# Fitting an Antibody Fv to a YlxR Family Protein: A Design Review

The target is a YlxR family protein from Schaalia canis; the sequence shown may be one domain of it. The binder is an antibody Fv, a VH paired with a VL. Every pose and every ranking below is computed by a structure prediction model, and no experiment has confirmed any of them.

Target sequence: MKNPSTSLAEQGEGEGDAEGHPRVAPQRTCAGCGGKASRNTLIRVVANADLHLVVDSQRALPGRGAWVHPAPECVAGAQQRRALPRLLKLPGAAPVPSEEFWRELALAALSEAPTASTHE

Starting design: VH: EVQLQQSGAELVKPGASVKLSCTSSGFNLLPFIIQWVKQRPEEGLEWIGRIIVALEETKYDPKFQGKATITVDTSSNTAYLQLNSLTSEDTALYYCTRGPLSGYYGLGYWGQGTLVTVSA VL: DIQMTQSPASLSASVGETVTITCRASGNIRNRLSWFQQKQGKSPQLLVYSASNLADGVPSRFSGSGSGTQYSLKINSLQPEDFGTYYCQHIYSDPLTFGGGTKLEIK

Predicted complex (target, then binder):
Amino acid sequence: MKNPSTSLAEQGEGEGDAEGHPRVAPQRTCAGCGGKASRNTLIRVVANADLHLVVDSQRALPGRGAWVHPAPECVAGAQQRRALPRLLKLPGAAPVPSEEFWRELALAALSEAPTASTHE
Amino acid sequence: EVQLQQSGAELVKPGASVKLSCTSSGFNLLPFIIQWVKQRPEEGLEWIGRIIVALEETKYDPKFQGKATITVDTSSNTAYLQLNSLTSEDTALYYCTRGPLSGYYGLGYWGQGTLVTVSA
Amino acid sequence: DIQMTQSPASLSASVGETVTITCRASGNIRNRLSWFQQKQGKSPQLLVYSASNLADGVPSRFSGSGSGTQYSLKINSLQPEDFGTYYCQHIYSDPLTFGGGTKLEIK
């Protein structure tokens, strides 16, 4: 089993063209665990105009995105590491992410997670 | 460092109630499921119930309906188990644990257990 | 409600032997099964999740397998630190019941 957590220290790829494949969905680094996944499998987070964090369920909101696996461990890791403001390059005066935001992200992760099933 | 720290041992009389606590350090409870488990001396593990923290939604084994109440206080990052109408059958070690949904990214965390002794 | 039947209830084996512990679910649990080890006087610890995935830090001599209603935990080349009690738990549907446990004694 790979150790995904140590690569989180620096994600700073923004537009994220490192993989270079035109036909494959871009890879993104999870803010919680540091593991890479296709962005189609991750939850996108953006900051709105007031610098509050928003879950972008449609992946359609403008601006820099940060990405989180739909797993409780990754939500908790992103919160503990304070990774989302850093990856979104928010200024130091930006509001601290609210408990409501974290609840919304947790609920999104629960609804998008595999149902704890393994496909057979 | 991730821990679930449980409250200290309880010595209580039959008919009383007790409220046990389980405080998380190193991770936020909000995205997780917290379970409570009973273990009588020299016996196996019995599932009491669980709470989906973000929803505050509880489910219990039928044997514990009316006996046990699980709650959470997200501001203190603490889950609780209340046991009512105590009898000698309730003498046991009670564990809190982070849910088995911890998947690929989880380490399965258990509290150290709280001994409840019901004695006349 | 799904019930877990774990066997054997107890097992003696020597260091270096291979043992297998089984759990049978009363209904299909779709690989949503965990294995735990509990050493004397300690909290249970997760060994295997989703039937076959080893938890972090668990030695590779442990392996889980199975599907549907039948699941196994195999311990190759037993070490002295492997004695204790082993439990399965399904996480398919509430209530998330445990198996009855298997006490493994090293002789």
């Amino acid at each position: 089993m790979k150790n995904p957590s140590t690569s989180l220290a620096e994600q700073g790829e923004g537009e994220g063209d490192a993989e270079g494949h035109p036909r494959v969905a871009p890879q993104r680094t999870c803010a919680g665990c540091g593991g890479k996944a296709s962005r189609n499998t991750l939850i996108r987070v953006v900051a709105n105009a007031d610098l509050h964090l928003v879950v972008d369920s449609q992946r359609a909101l403008p601006g820099r995105g940060a990405w989180v696996h739909p797993a409780p461990e990754c939500v908790a890791g992103a919160q503990q590491r304070r990774a989302l403001p850093r990856l979104l390059k928010l200024p130091g005066a930006a509001p601290v992410p609210s408990e409501e935001f974290w609840r919304e992200l947790a609920l999104a992760a629960l609804s998008e997670a595999p149902t704890a099933s393994t496909h057979e | 460092e991730v821990q679930l720290q449980q409250s200290g041992a309880e010595l209580v009389k039959p008919g009383a109630s007790v409220k046990l606590s389980c405080t998380s350090s190193g991770f936020n409870l909000l995205p997780f499921i917290i379970q409570w488990v009973k273990q009588r001396p020299e016996e196996g593990l019995e599932w009491i119930g669980r709470i989906i923290v973000a929803l505050e939604e509880t489910k219990y084994d039928p044997k514990f309906q009316g006996k046990a109440t699980i709650t959470v206080d997200t501001s203190s990052n603490t889950a609780y188990l209340q046991l009512n109408s105590l009898t000698s059958e309730d003498t046991a070690l009670y564990y809190c644990t982070r849910g088995p949904l911890s998947g690929y990214y989880g380490l399965g965390y258990w509290g150290q257990g709280t001994l409840v002794t019901v004695s006349a | 409600d799904i019930q877990m039947t774990q066997s054997p209830a107890s097992l003696s084996a020597s260091v270096g032997e291979t043992v297998t512990i089984t759990c049978r679910a009363s209904g299909n649990i779709r690989n949503r099964l965990s294995w735990f080890q509990q050493k004397q006087g300690k909290s249970p610890q997760l060994l295997v999740y989703s039937a076959s995935n080893l938890a972090d830090g668990v030695p590779s001599r442990f392996s889980g397998s199975g599907s549907g209603t039948q699941y196994s935990l195999k311990i190759n080349s037993l070490q002295p630190e492997d004695f204790g009690t082993y439990y399965c738990q399904h996480i398919y549907s509430d209530p998330l019941t445990f198996g009855g446990g298997t006490k493994l004694e090293i002789k």

Residues are numbered sequentially along each chain, so antibody positions may differ from standard schemes.

In the starting pose, VH makes most of the contacts. In CDR-H1, N28 sits against Q79 of the target, L30 against W102 and R103, P31 against P72, V75 and A76, and F32 against P72, E73 and A76. In CDR-H2, the backbone of A54 hydrogen-bonds to R103, while A54 and L55 both rest on the target's L107. The framework residue T74 hydrogen-bonds to E99. CDR-H3 adds L101 against P72 and Y105 against A71 and E73. The VL share is small: N31 against E120. Much of the surface is therefore apolar, with charged residues such as E73, E99 and R103 set among the greasy ones.

## The tip of CDR-H1

Trial 1 makes two VH mutations, P31F/L55K. P31 touches P72, V75 and A76 of the target, and L55 in CDR-H2 rests on L107. The double mutant outperforms the starting design in silico and becomes the working design. The pose shifts, and F31 now reaches V75, A76, Q79, W102 and A106, while K55 keeps its contact with L107. A likely reason is that phenylalanine offers a larger apolar surface than proline to this mostly apolar patch, though the two mutations are not separated.

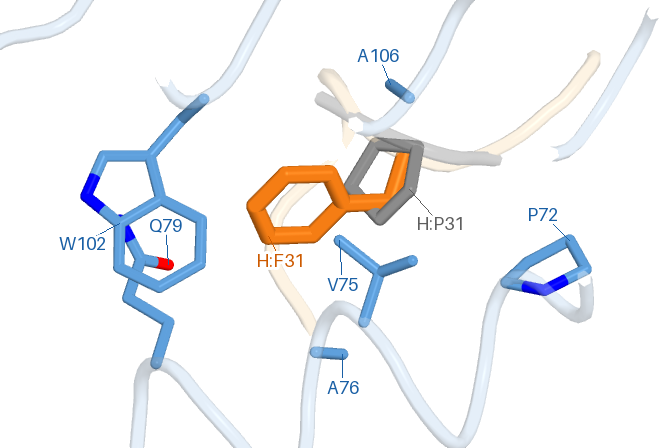
Close-up of VH P31F, with the old side chain in gray, the new one in orange and target residues P72, V75, A76, Q79, W102 and A106 in blue. Dashes in these pictures mark polar contacts in a single prediction; the description keeps to bonds found in a majority of the models.

Trial 2 pairs VH F31V with VL R32L. F31 holds the five contacts just described, and VL R32 in CDR-L1 only grazes P114 and T115. Predicted binding is far weaker, and the working design stays as it is. The model does not settle on a pose it trusts, so no new contacts can be read. Valine is smaller than phenylalanine and has no ring, which probably leaves the patch less well covered, but the loss of the VL arginine may contribute too.

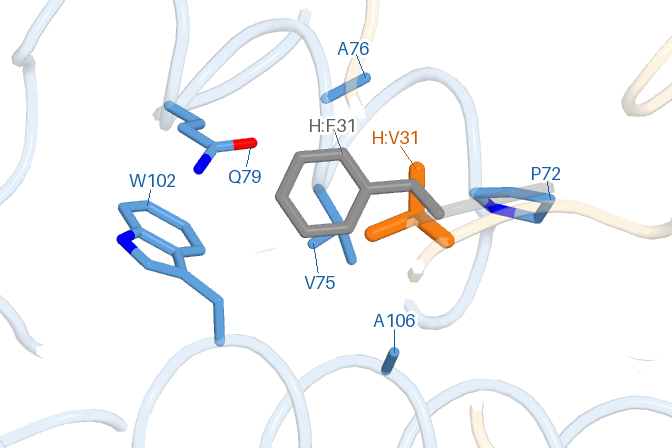
Close-up of VH F31V, with target residues P72, V75, A76, Q79, W102 and A106.

Trial 3 returns to the same position with VH F31R, joined by VH L107F in CDR-H3. The VH L107 side chain has no steady contact with the target, so F31 is the one with contacts at stake. The pair ranks far worse than the working design, which is kept. Again the predicted pose is too uncertain to interpret. Arginine puts a positive charge where a ring met mainly apolar residues, a plausible cause, although L107F cannot be cleared.

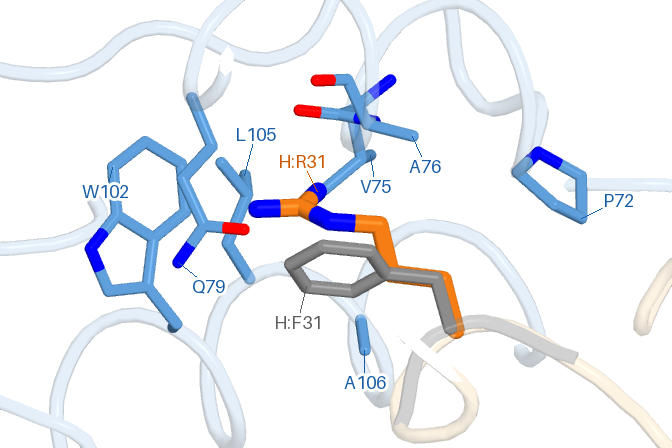
Close-up of VH F31R, the variant laid onto the earlier design's pose, with target residues P72, V75, A76, Q79, W102, L105 and A106.

## CDR-H2 beside R103 and L107

Trial 4 combines VH A54V with VL I91V. A54 gives a backbone hydrogen bond to R103 and rests on the target's L107, whereas VL I91 has no steady contact. Computed binding goes down, and the working design is unchanged. In a shifted pose, V54 still touches R103 and L107, but the backbone hydrogen bond is gone. The bulkier valine may not fit as closely here as alanine; VL V91 is as free of target contacts as the isoleucine was.

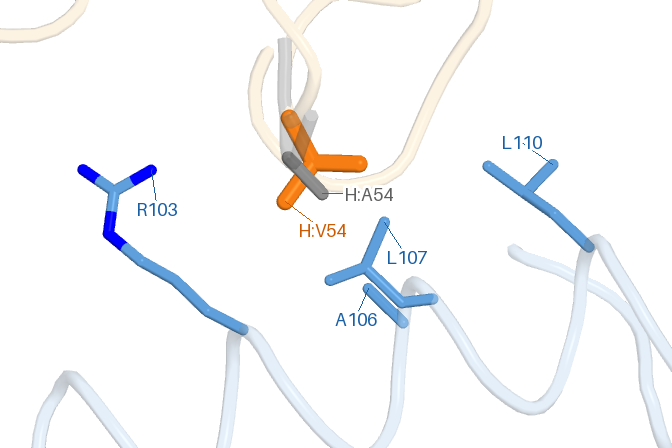
Close-up of VH A54V, with target residues R103, A106, L107 and L110.

Trial 5 tests VH I52K/Y104L. Both old residues have marginal roles, I52 brushing L110 from CDR-H2 and Y104 brushing E73 from CDR-H3. Even so, predicted affinity is far lower, and the pair is not carried forward. With no reliable pose, the thin contacts of the old residues do not explain so large a drop. One possibility is that a charged lysine is poorly suited to a place near apolar L110.

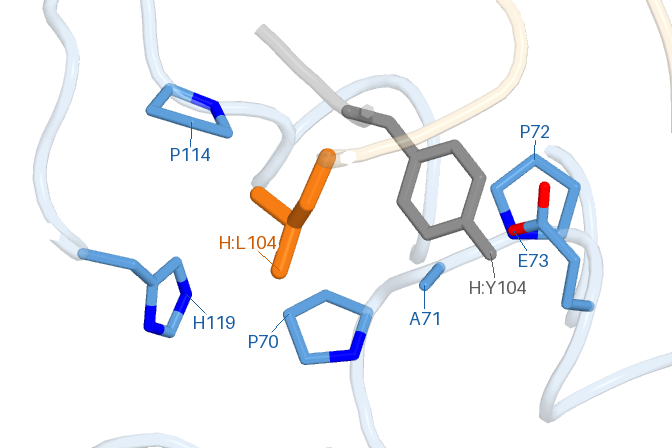
Close-up of VH Y104L, with target residues P70, A71, P72, E73, P114 and H119.

Trial 6 puts a large residue at position 54, VH A54Y, along with VL R32Y. The alanine still supplies its backbone hydrogen bond to R103 and its contact with L107, and the VL arginine still grazes P114 and T115. The double mutant underperforms the working design in silico by a wide margin, so that design stands. No trustworthy pose emerges. Tyrosine is far larger than alanine and may simply crowd this spot, but the VL change shares the blame.

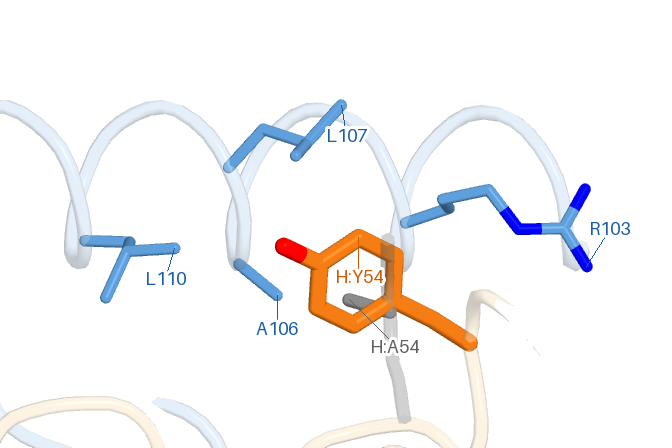
Close-up of VH A54Y, with target residues R103, A106, L107 and L110.

## VH position 32 and the VL edge

Trial 7 mutates VH F32L and VL S93R. F32 rests against P72, E73 and A76 of the target; S93, in CDR-L3, has no steady contact. The result ranks worse than the working design, which is retained. L32 loses all steady contact, R93 only skims H119, and nearby VH F27 picks up A76. Leucine lacks the aromatic ring of phenylalanine, and the inference is that the ring matters to this contact.

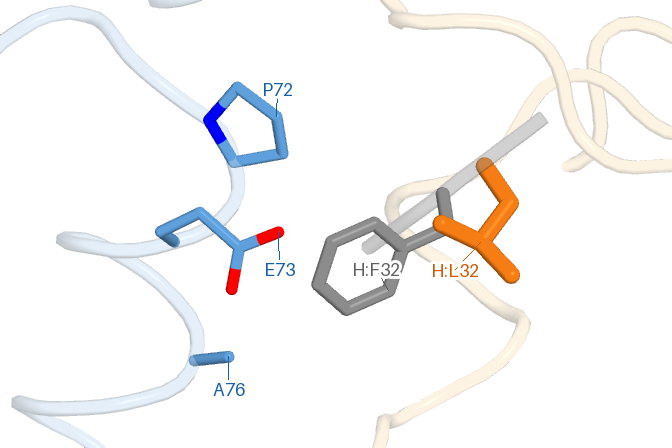
Close-up of VH F32L, with target residues P72, E73 and A76.

Trial 8 repeats VH F32L with a different partner, VL R32N. The same three VH contacts are at stake, along with the arginine's light touch on P114 and T115. Predicted binding is weaker once more, and nothing is carried forward. Neither L32 nor N32 keeps a steady contact. Seeing F32L fall short beside two unrelated VL mutations strengthens the case against leucine, without isolating it.

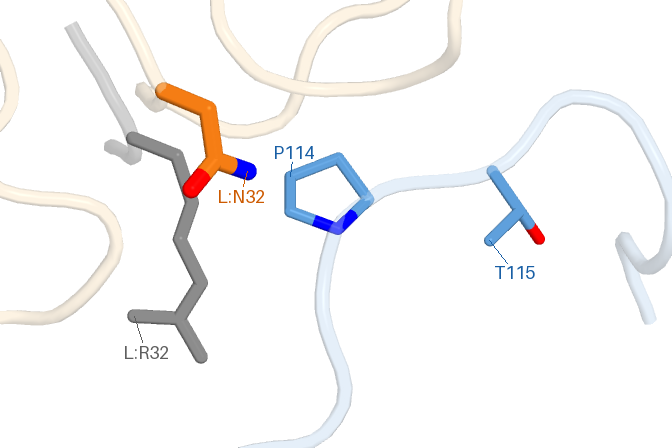
Close-up of VL R32N, with target residues P114 and T115.

Trial 9 tries VH F32Y/L107I. Here the ring at position 32 stays and gains a hydroxyl, while VH L107 still has no steady contact to lose. Computed binding is about level with the working design, which therefore remains in place. Y32 keeps P72 but no longer rests against E73 or A76, and I107 is as uninvolved as its predecessor. Keeping an aromatic side chain probably accounts for the near-even result.

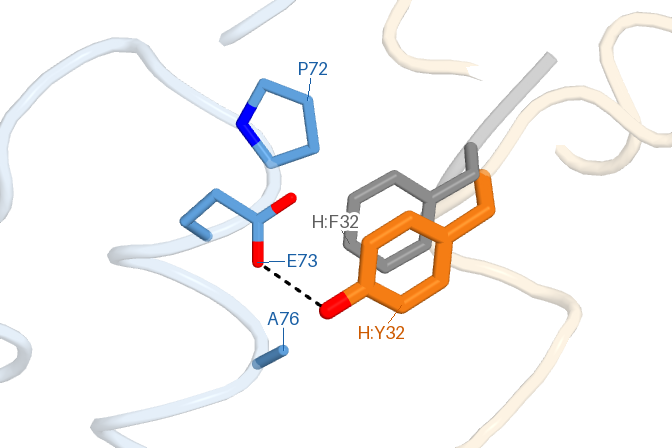
Close-up of VH F32Y, with target residues P72, E73 and A76.

## Around R103 again

Trial 10 makes VH A54Q/R98K. A54 has its familiar bond to R103 and contact with L107, and R98 in CDR-H3 has no steady contact in the working design. The pair ranks far worse and is dropped. The pose cannot be read with confidence. Glutamine is both longer and more polar than alanine, which may suit the space beside the target's L107 poorly; any part played by R98K stays unknown.

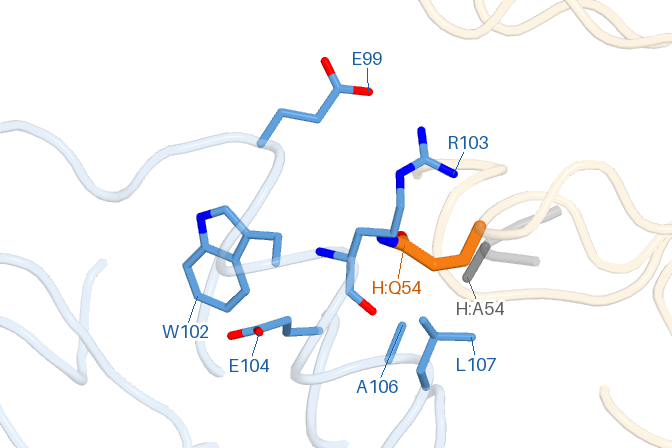
Close-up of VH A54Q, the variant laid onto the earlier design's pose, with target residues E99, W102, R103, E104, A106 and L107.

Trial 11 pairs VH L30N with VL I91V. L30 covers W102 and R103 of the target, and I91 still touches nothing steadily. Predicted affinity is far lower, leaving the working design as it was. No dependable pose remains. Replacing an apolar leucine with polar asparagine likely weakens the match to W102. The same I91V accompanied a smaller drop in trial 4, though that does not prove it harmless here.

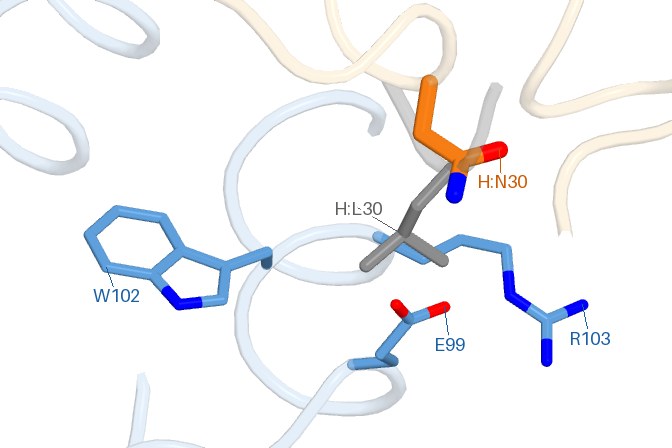
Close-up of VH L30N, with target residues E99, W102 and R103.

## CDR-H3 over the target's loops

Trial 12 changes two CDR-H3 residues, VH G99L/Y105F. G99 has no steady contact, and Y105, in the working design's pose, barely reaches E73. The double mutant outperforms the working design in silico by a wide margin and replaces it. The pose shifts: L99 rests on P114, and F105 sits against E73 and C74. Elsewhere, VH I33 meets A113, VH S102 hydrogen-bonds to E112, and VL R32 hydrogen-bonds to the backbone of E112. The added apolar side chain at 99 plausibly helps by covering P114, but the shared shift prevents dividing the credit.

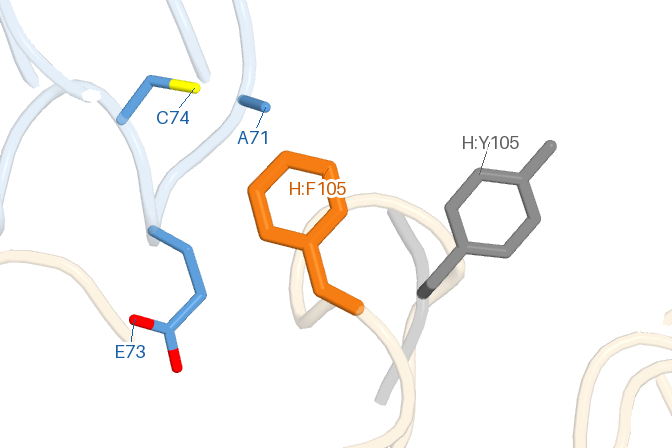
Close-up of VH Y105F, the old binder laid onto the new pose, with target residues A71, E73 and C74.

Trial 13 makes VH K55N/G103L. K55 rests on the target's L107, and G103 has only faint contact with A71, P72 and E73. Computed binding goes up, and this pair joins the working design. N55 keeps L107, L103 now covers P114, and Y104 gains A71 as the pose shifts. There are costs: I33 loses A113, the V53 backbone loses a hydrogen bond to R103, and E56 loses a salt bridge with R103. Leucine gives position 103 an apolar side chain that glycine lacks, a reasonable but unisolated explanation for the gain.

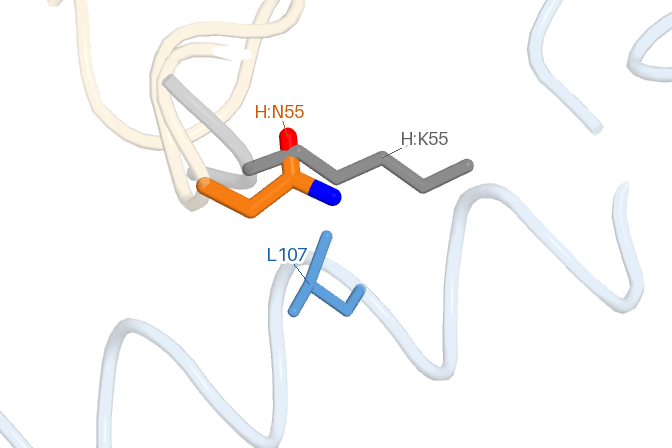
Close-up of VH K55N, with target residue L107.

## Where CDR-H1 and CDR-H3 share the surface

Trial 14 combines VH F32G with VH Y104I. F32 touches P72, E73 and A76, and Y104 now rests against H69 and A71. Predicted binding is far weaker, and the working design holds. G32 has no steady contact and I104 keeps only H69. The shifted pose finds replacements, with F27 on A76, F31 on P72 and L99 on P114, yet they do not make up the loss. Both mutations remove an aromatic ring, which probably matters, but they cannot be told apart.

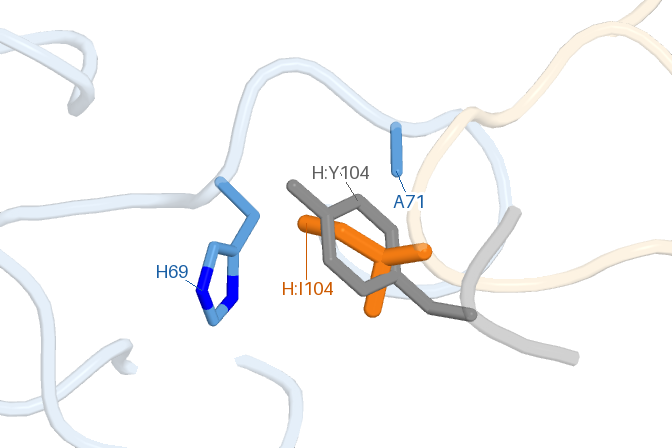
Close-up of VH Y104I, with target residues H69 and A71.

Trial 15 makes VH F32Q/L101F. F32 has the same three contacts, while L101 barely meets L110 and T115. The pair ranks worse than the working design and is not kept. F101 gains firm contacts with L110, E112 and A113, and F31 gains P72, but Q32 only brushes P72. The likeliest reading is that polar glutamine is a poor stand-in for the ring at 32, even with more contact from CDR-H3.

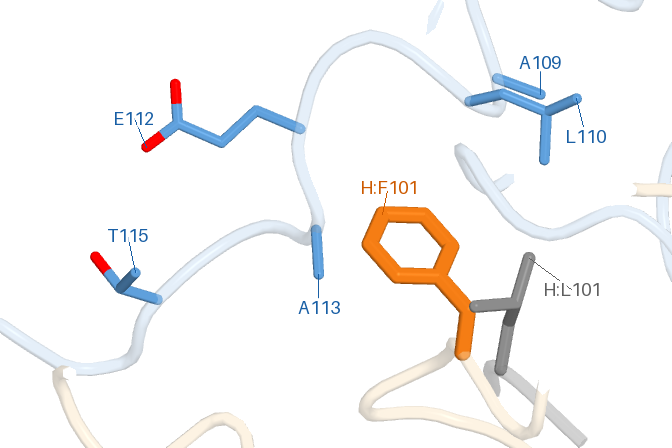
Close-up of VH L101F, with target residues A109, L110, E112, A113 and T115.

## The overall best

The best design overall is the one from trial 13. It differs from the start by five VH mutations, P31F/L55N/G99L/G103L/Y105F, and its computed binding is far stronger.

Final design: VH: EVQLQQSGAELVKPGASVKLSCTSSGFNLLFFIIQWVKQRPEEGLEWIGRIIVANEETKYDPKFQGKATITVDTSSNTAYLQLNSLTSEDTALYYCTRLPLSLYFGLGYWGQGTLVTVSA VL: DIQMTQSPASLSASVGETVTITCRASGNIRNRLSWFQQKQGKSPQLLVYSASNLADGVPSRFSGSGSGTQYSLKINSLQPEDFGTYYCQHIYSDPLTFGGGTKLEIK

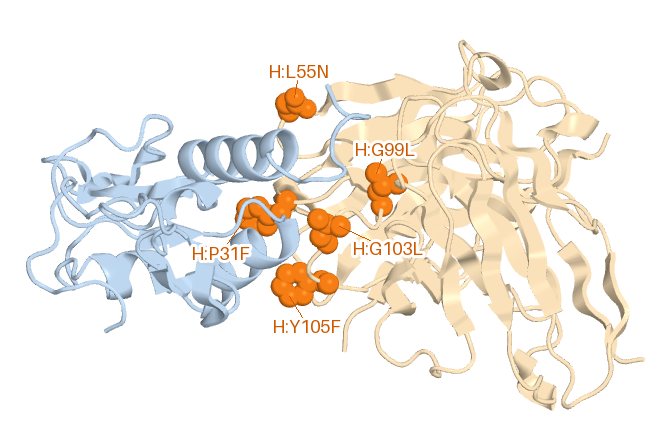
The whole final complex, with the target in pale blue, the binder in pale orange and the side chains that differ from the start as orange spheres.

## What this target wants from a binder

The predictions favor a VH-led interface. At VH 31, they favor phenylalanine against V75, A76, Q79, W102 and A106; valine and arginine both come with large losses. At VH 32, an aromatic side chain looks best: tyrosine is about level, while leucine, glutamine and glycine all accompany declines. Leucine at VH 30 suits W102 and R103, and its one polar replacement fares badly.

At VH 54, alanine is the safe choice. It is small and its backbone bonds to R103, whereas valine, glutamine and tyrosine all rank lower. Position 55 is more forgiving, since leucine, lysine and asparagine all keep contact with the target's L107.

In CDR-H3, apolar bulk appears useful. L103 covers P114, F105 meets E73 and C74, and Y104 meets H69 and A71. L99 arrives with a large gain, but its contact with P114 is not retained in the final pose, so its own value is uncertain. R98 forms a salt bridge with E73 there, a reason to keep it. On VL, R32 hydrogen-bonds to the backbone of P114, and none of its three replacements comes with a gain.

What to avoid, on this evidence, is bulk at VH 54, charge at VH 31 and loss of the ring at VH 32. Every trial changes two residues at once, so these lessons are firmest where several variants agree, as at VH 32 and 54, and remain tentative elsewhere.